# Design review: an antibody Fv against a Microviridae nonstructural protein

Target, a nonstructural protein from unclassified Microviridae, or possibly one domain of it: MKHVVCAVRDSAMGAYMRPFFVPSTGMAVRSFSDEVNRKGEDNAIASHPEDYEIWHVADFDDVSGAFVSPDVGCVRLARAKDLVKEAL

Starting Fv: VH: QVQLQESGPGLVKPSETLSLTCTVSGGSINSYLWNWIRQPPGKGLEWIGYVLVGFLRLYNPSLKSRVSVSVDTSKNQFSLNLGSVTAADTAVYYCAREDDDDDEDDDYSVNTYFDYWGQGTLVTVSS VL: QSALTQPASVSGSPGQSITISCTGTSSDGVNIDGLSWYQQHPGKAPKLMIYDASKRSSGVSNRFSGSKSGNTASLTISGLQAEDEADYYCSSYVDISKEVFGGGTKLTVL

Computed backbone of the complex, before any changes:
Amino acid sequence: MKHVVCAVRDSAMGAYMRPFFVPSTGMAVRSFSDEVNRKGEDNAIASHPEDYEIWHVADFDDVSGAFVSPDVGCVRLARAKDLVKEAL
Amino acid sequence: QVQLQESGPGLVKPSETLSLTCTVSGGSINSYLWNWIRQPPGKGLEWIGYVLVGFLRLYNPSLKSRVSVSVDTSKNQFSLNLGSVTAADTAVYYCAREDDDDDEDDDYSVNTYFDYWGQGTLVTVSS
Amino acid sequence: QSALTQPASVSGSPGQSITISCTGTSSDGVNIDGLSWYQQHPGKAPKLMIYDASKRSSGVSNRFSGSKSGNTASLTISGLQAEDEADYYCSSYVDISKEVFGGGTKLTVL
């Protein structure tokens, strides 16, 4: 079975943070949107949404143990700044 | 096949911390979303929170000041801690796996559901 | 108060069809397209019956069907049997509350 592997990218540093498994790219975006809009201290993504993106970086095959890159390379799924919800 | 099992003390004193552990077999906790859900006796289901291992924890806003979820990947376990409990926290506590239906070609559309549940464990808050 | 509203109880006789509704409030942004249904017998864990509003979970009888219209999802049970007597919950994701369950519906088979 293949598992989706995603990572948040800090575009100001030009680096990817530690990757994680997620059920789908859609769920990665939903979870990232929830983090972008989670108000509170110690949330760099919510504080600086212009600097963060969510990327699909690989799939993991749990039979072979292989990480496989997307055919076109890493794929940006969303930018945090585009997921900020207007104040209520 | 994926199986979930709750464990922990069945009795907790008021003002103390309720702690439960969910042990997962037949699959890694590093994939999917892993939830805690509770049900007070004779009442409905209430979502407590989930963990996406390696990324974030999300909690029910009504509980978030008292709730934390921790992960032990070496044991394939995730745990609930609920602080400052009262009699209102008496409930059956379930752990559950959340998955999504990755309908082919739907861009960023996400529909999720709880497909595997533990059997539940009753925690009573009493002096 | 839950963002998903269910009737407290419904009843039917063996062989009849019944429908349980689950209505989201329009102001809460409930995802009706992704709504799921759970059956819970006394003393047991909930069991996933329907996901994506209308898809049956593996091993679920085709007597159970889901549908949606507007802000309302419906679970229909045809050919009622005594074993269908249980509590039924709907669930969906809501931006404000996150994962939400309806209040539950007790089905009695007369």

The site centred on a target helix bearing M27, R30, S31, F32 and D34, beside strand residues V8, F20 and V22. Heavy-chain CDR-H2 lay against both strands and helix, while CDR-H3 and light-chain CDR-L3 met the helix's charged side chains. Numbering is sequential along each chain and follows no antibody scheme.

All structures and binding effects here, however plausible, were predicted rather than measured. Each mutant was built on and compared with the best design so far, called the reference.

## The hydrophobic patch and the charged helix face

Heavy-chain L33Y+F55L+L58E changed L33, which rested on target P23 and M27; F55, which sat among target V8, F20, S31 and F32; and L58, which lay against target D34. Judged against the reference, the mutant had greatly diminished predicted binding. It could not be placed reliably on the target. Loss of the aromatic ring and a new carboxylate beside target D34 were both plausible causes, but the swaps were not separated.

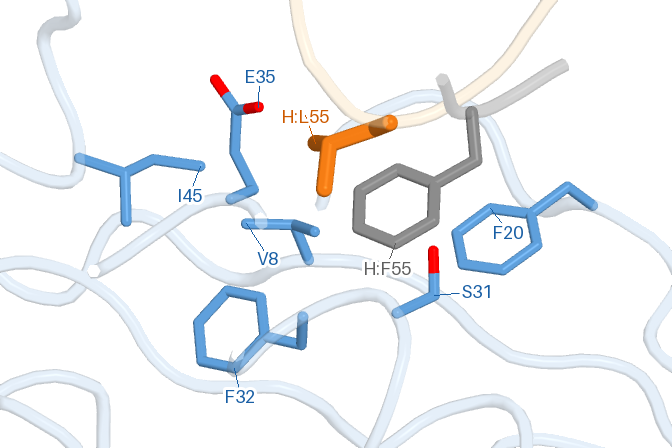
Heavy-chain F55L, with the old side chain gray, the new one orange, and target V8, F20, S31, F32, E35 and I45 blue. Only one of the repeated predictions is pictured each time, with dashes for its possible hydrogen bonds; the text follows the consensus of the predictions, so the two can differ.

Heavy-chain N30D+Y32D came with light-chain Y93S. Heavy-chain N30 had grazed target F21, and Y32 target M1 and P23, while light-chain Y93 lay on target R30 and hydrogen-bonded to target D34. Introduced into the binder, these swaps severely compromised predicted affinity. No dependable pose emerged, so either the added negative charge or the missing tyrosine rings could have been responsible.

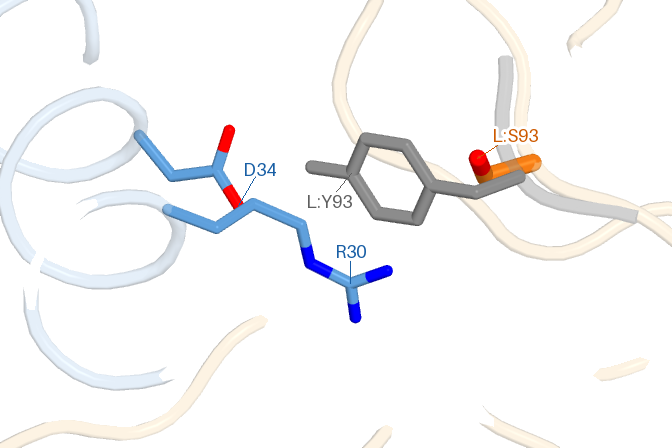
Light-chain Y93S, laid onto the earlier design's pose, beside target R30 and D34.

Light-chain Y93D changed only the tyrosine that spanned target R30 and D34. This mutant's modelled grip was looser than before. The aspartate only brushed target R30, and the hydrogen bond to target D34 was gone. Its charge suited arginine, but it probably lacked the reach and flat surface of tyrosine.

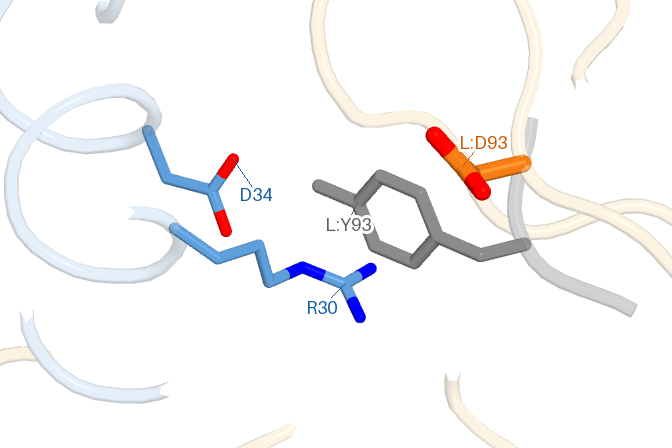
Light-chain Y93D with target R30 and D34.

Heavy-chain L33F+L52S replaced the leucine on target P23 and M27 and the leucine on target F20 and V22. The mutant showed a large loss of predicted affinity, and its placement was uncertain. Serine may have left the hydrophobic strand uncovered, or phenylalanine may have crowded target M27.

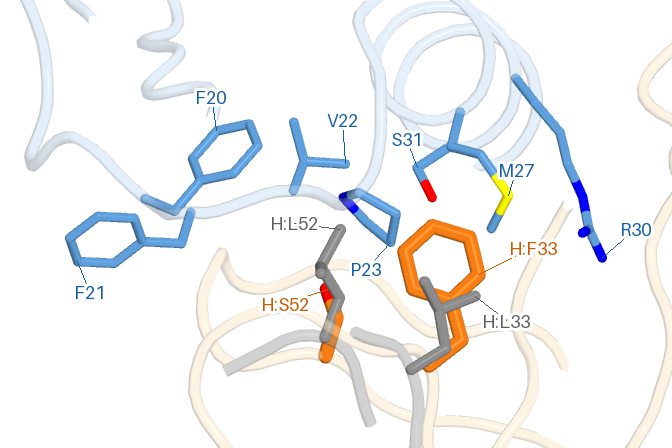
Heavy-chain L33F+L52S near target F20, V22, P23 and M27.

Heavy-chain E98W and light-chain Y93E altered the surroundings of target R30, which had a salt bridge with the glutamate and rested against the tyrosine. As a result, predicted affinity decreased. The tryptophan lay on target M27 and R30, and the new glutamate formed its own bridge to that arginine. At target K85, packing by light-chain I96 replaced the salt bridge from light-chain D95. The new contacts apparently did not repay those lost.

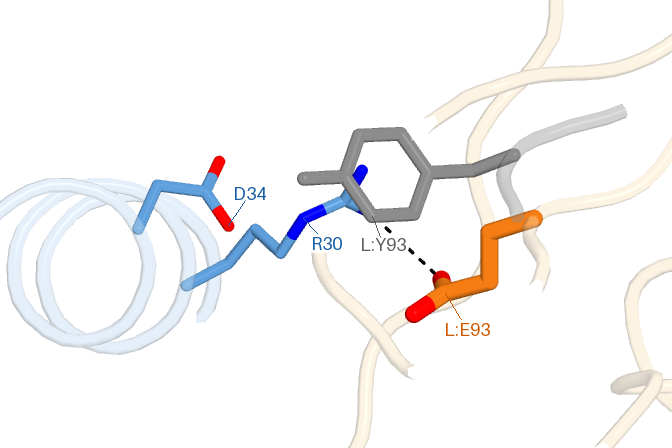
Light-chain Y93E with target R30 and D34.

Heavy-chain F55T+Y108W and light-chain Y93P changed the ring in the target's V8/F20/F32 patch, the tyrosine on target V29 and L77, and the tyrosine across target R30 and D34. Compared with the reference, predicted binding was sharply diminished. There was no trustworthy pose to inspect. Threonine offers little hydrophobic surface and proline can distort a loop, but no single swap could be blamed.

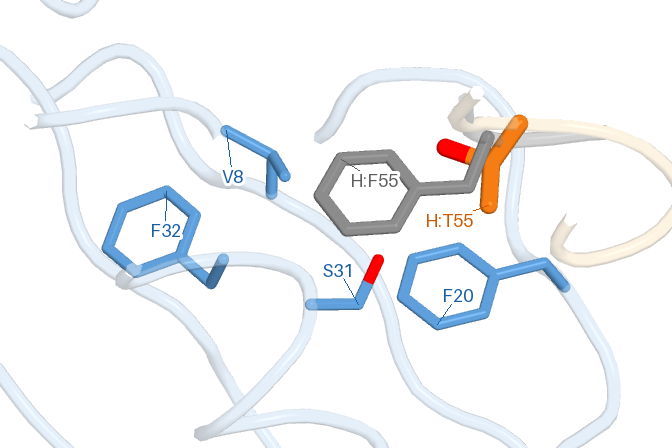
Heavy-chain F55T among target V8, F20, S31 and F32.

Heavy-chain F55K changed only the residue seated against target V8, F20, S31 and F32. Once it was introduced, computed affinity was badly compromised, and the Fv had no well-defined position. Burying a charge in this largely nonpolar patch was probably costly, as was losing the ring, which also fitted the mutants carrying leucine or threonine here. The starting design remained the reference.

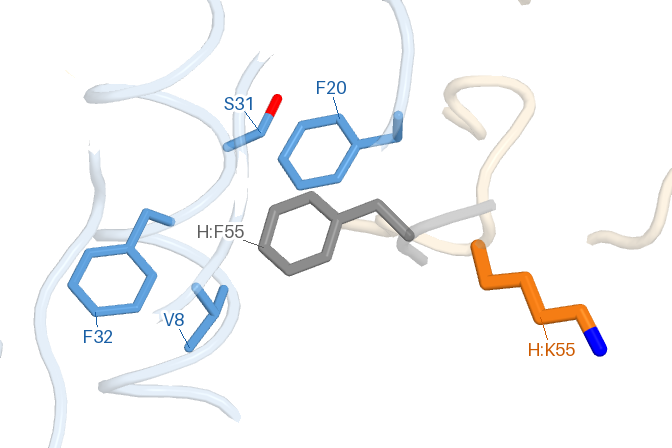
Heavy-chain F55K among target V8, F20, S31 and F32.

## The rim of the site and the helix flank

Heavy-chain Y32F+L58I removed a hydroxyl from the ring skimming target M1 and P23 and reshaped the leucine on target D34. The predicted grip was about as tight as before, and neither swap was kept. Both residues retained their partners, while heavy-chain Y50 gained a hydrogen bond to target S31 and light-chain K98 settled against target D34. The swaps may have been neutral or may have offset each other.

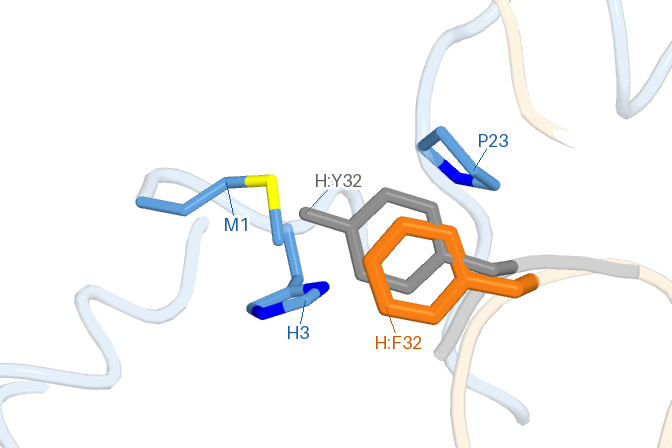
Heavy-chain Y32F near target M1, H3 and P23.

Heavy-chain L58F+Y108F placed phenylalanines where leucine had met target D34 and tyrosine had met target V29 and L77. This mutant brought a large predicted loss of affinity. Those contacts nevertheless survived, and F58 also reached target R38. Heavy-chain Y50 bonded to target S31, while heavy-chain L56 shifted from target S31 to E35. The contacts did not explain so large a drop.

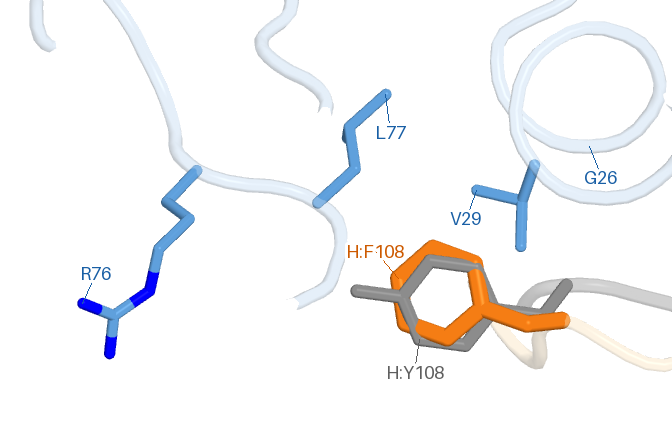
Heavy-chain Y108F with target G26, V29, R76 and L77.

Heavy-chain Y32E+D102L changed the tyrosine at the edge of target M1 and P23 and an aspartate with no lasting target contact. With these swaps, predicted affinity fell steeply, and no reliable complex was obtained. Since neither old residue had much direct contact, an effect on loop shape or local charge was possible.

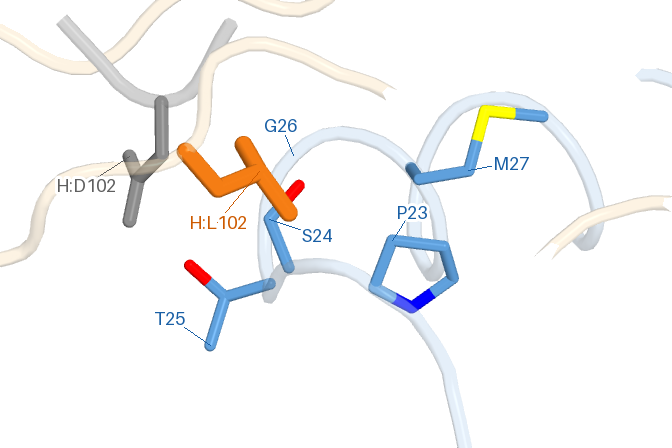
Heavy-chain D102L, laid onto the earlier design's pose, beside target P23 through M27.

Heavy-chain N30F+L56N replaced an asparagine that grazed target F21 and a leucine that leaned on target S31. Judged against the reference, the pair conferred improved predicted binding, and this mutant became the reference. F30 rested on target F21, N56 hydrogen-bonded to the backbone of target S31, and heavy-chain F55 extended its contact to target E35. Aromatic packing at the rim and an amide suited to the polar helix flank could each have helped.

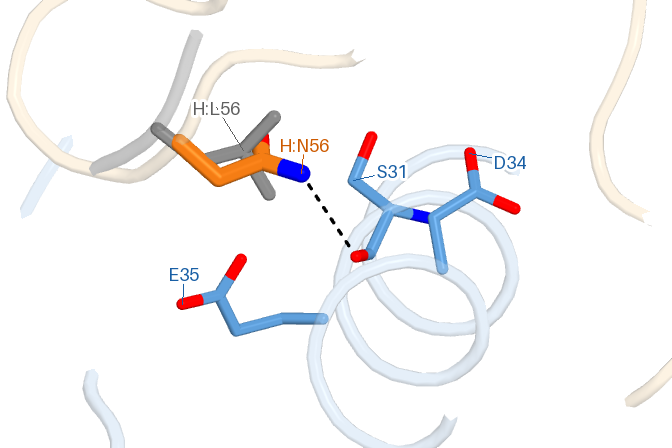
Heavy-chain L56N with target S31, D34 and E35.

## CDR-H3 and the start of the helix

Heavy-chain R57G+V110L changed an arginine that lightly touched target E35 and R38 and a valine nestled against target G26, M27 and R30. The modelled grip was looser than the reference's. Leucine kept the valine's partners, and glycine retained only a faint contact with target R38. The contacts left the cause unclear, though a more flexible CDR-H2 or a crowded leucine was conceivable.

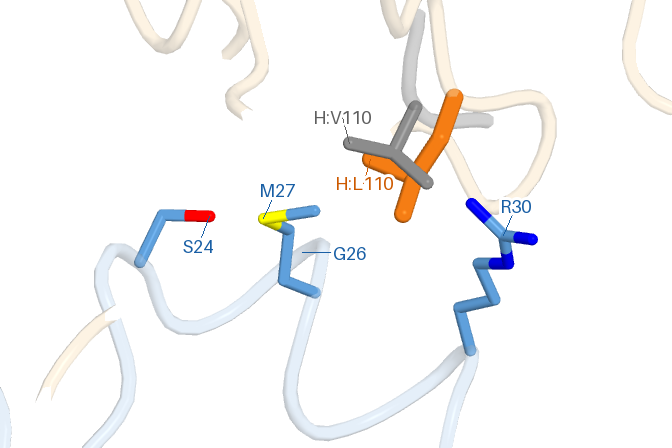
Heavy-chain V110L with target S24, G26, M27 and R30.

Heavy-chain N56S+D100S shortened the asparagine bonded to the target S31 backbone and the aspartate that hydrogen-bonded to target S24 and lay on target M27. The outcome was a predicted affinity loss. S56 only skimmed target S31 and E35, while S100 kept the bond to target S24 but left target M27. Serine seemed too short to do the whole job at either position.

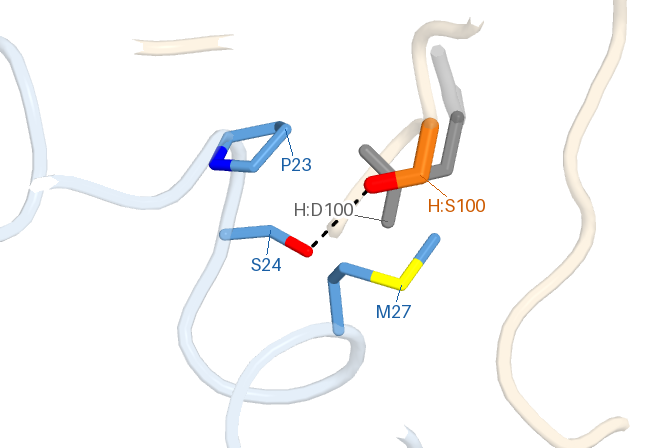
Heavy-chain D100S with target P23, S24 and M27.

Heavy-chain N56T+D100M and light-chain Y93D replaced the hydrogen-bond partners of target S31, S24 and D34, respectively. As a result, computed affinity decreased greatly. T56 bonded to target E35 instead, M100 lay on target G26 and M27, and light-chain D93 hardly reached target R30. Heavy-chain Y50 gained packing against target D34, and heavy-chain V110 traded its contact with target G26 for a backbone hydrogen bond to target R30. Y93D had been unfavorable alone, and the other lost hydrogen bonds may have deepened the decline.

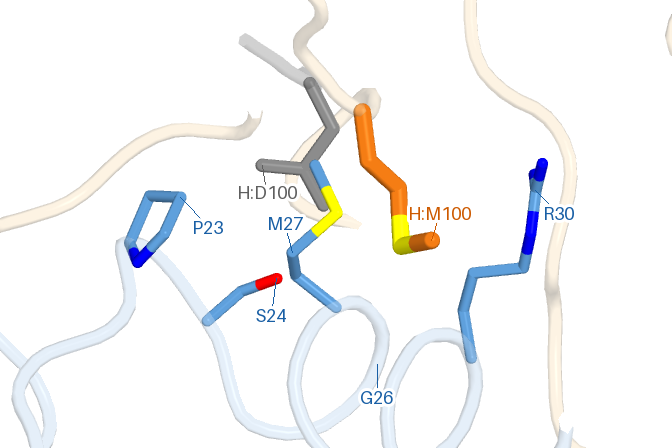
Heavy-chain D100M near target S24, G26, M27 and R30.

Heavy-chain D100Q and light-chain S97T changed the aspartate on target S24 and M27 and a serine hydrogen-bonded to target D34. Relative to the reference, they diminished predicted binding. Glutamine preserved the aspartate's contacts, but threonine lost the bond to target D34, and heavy-chain V110 came away from target G26. These losses, or the removal of a negative charge near target R30, may have mattered. The reference was still heavy-chain N30F+L56N.

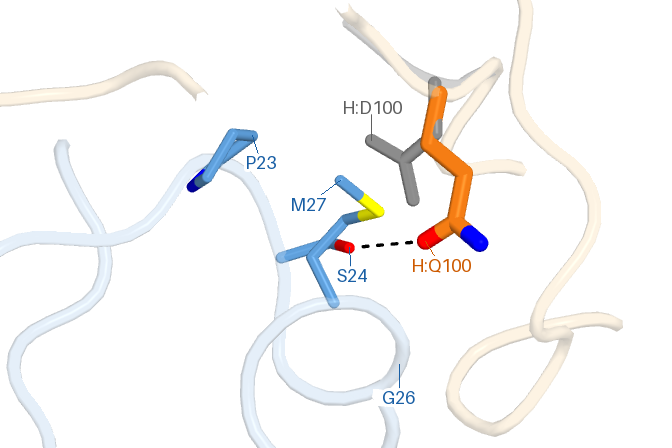
Heavy-chain D100Q with target P23, S24, G26 and M27.

## Around target R38, H3 and M27

Heavy-chain L58I, this time alone, moved the branch point of the side chain lying on target D34. Introduced into the reference, it improved predicted affinity and was carried forward. Isoleucine covered target D34 and R38, and heavy-chain Y50 and N56 gained hydrogen bonds to target S31. Reaching R38 was probably not sufficient, since phenylalanine had done so too. Isoleucine's compact shape may have worked together with N56, which was absent when Y32F+L58I made no clear difference.

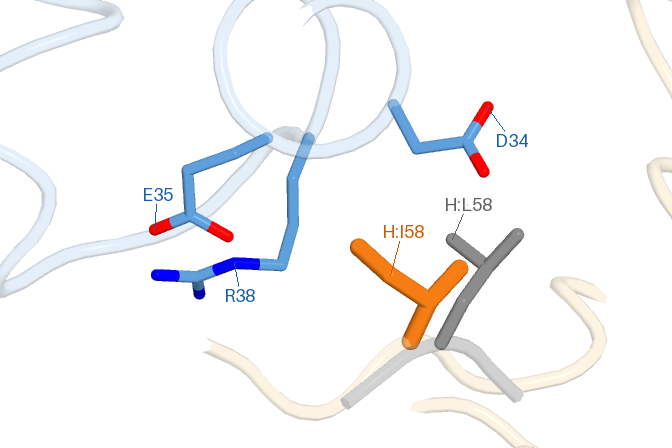
Heavy-chain L58I with target D34, E35 and R38.

Heavy-chain S31V+L33I came with light-chain E99W. The serine had touched and hydrogen-bonded to target H3, the leucine lay on target M27, and the glutamate formed a salt bridge with target R30. This mutant's predicted grip was tighter than before, and all three swaps were kept. V31 stayed against target H3 without the hydrogen bond, I33 stayed on target M27, and light-chain W99 only brushed target R30. Elsewhere in the heavy chain, Y32 settled on target P23, V110 met target M27, and N56 bonded to target E35. Better overall seating may have outweighed the lost polar contacts, although no swap could be credited alone.

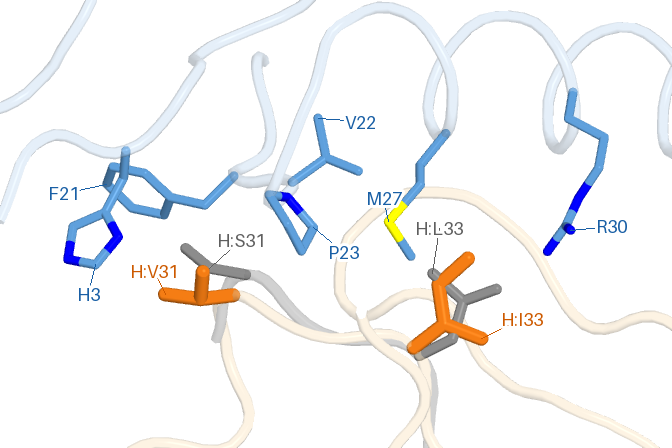
Heavy-chain S31V+L33I near target H3, F21, P23 and M27.

## The interface as a whole

The best design carried heavy-chain N30F+S31V+L33I+L56N+L58I and light-chain E99W. It was predicted to bind far better than the start, and its interface was modelled with confidence.

Final Fv: VH: QVQLQESGPGLVKPSETLSLTCTVSGGSIFVYIWNWIRQPPGKGLEWIGYVLVGFNRIYNPSLKSRVSVSVDTSKNQFSLNLGSVTAADTAVYYCAREDDDDDEDDDYSVNTYFDYWGQGTLVTVSS VL: QSALTQPASVSGSPGQSITISCTGTSSDGVNIDGLSWYQQHPGKAPKLMIYDASKRSSGVSNRFSGSKSGNTASLTISGLQAEDEADYYCSSYVDISKWVFGGGTKLTVL

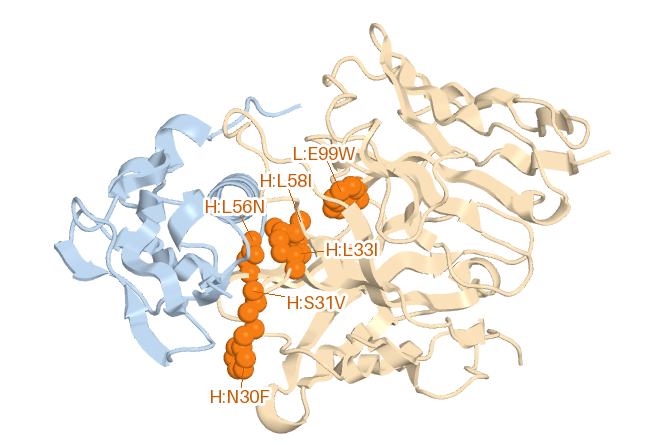
The whole final complex, with the target pale blue, the binder pale orange and the side chains that differ from the start as orange spheres.

The predictions favored aromatic anchors, and single swaps gave the clearest support for these: heavy-chain F55 in the patch formed by target V8, F20 and F32, and light-chain Y93 across target R30 and D34. The best design also retained complementary charges, with heavy-chain E98 at target R30, light-chain K98 at target D34 and light-chain D95 at target K85. The salt bridge from light-chain E99 was dispensable, at least alongside the accompanying swaps.

Around the anchors, the predictions favored compact aliphatic side chains in the heavy chain: V31 on target H3, I33 and V110 on target M27, L52 on target F20 and V22, and I58 on target D34 and R38. They also favored heavy-chain N56 and D100, polar residues long enough to hydrogen-bond to target S31 and S24 while engaging neighbouring residues. Apart from I58, these preferences rested on combined swaps and were less certain.

The predictions argued against lysine at heavy-chain 55 and against trading light-chain Y93 for an acid merely because an arginine lay opposite. More tentatively, they disfavored smaller side chains at heavy-chain 52 and 55, acids at heavy-chain 32, and aromatic bulk at heavy-chain 33 and 58.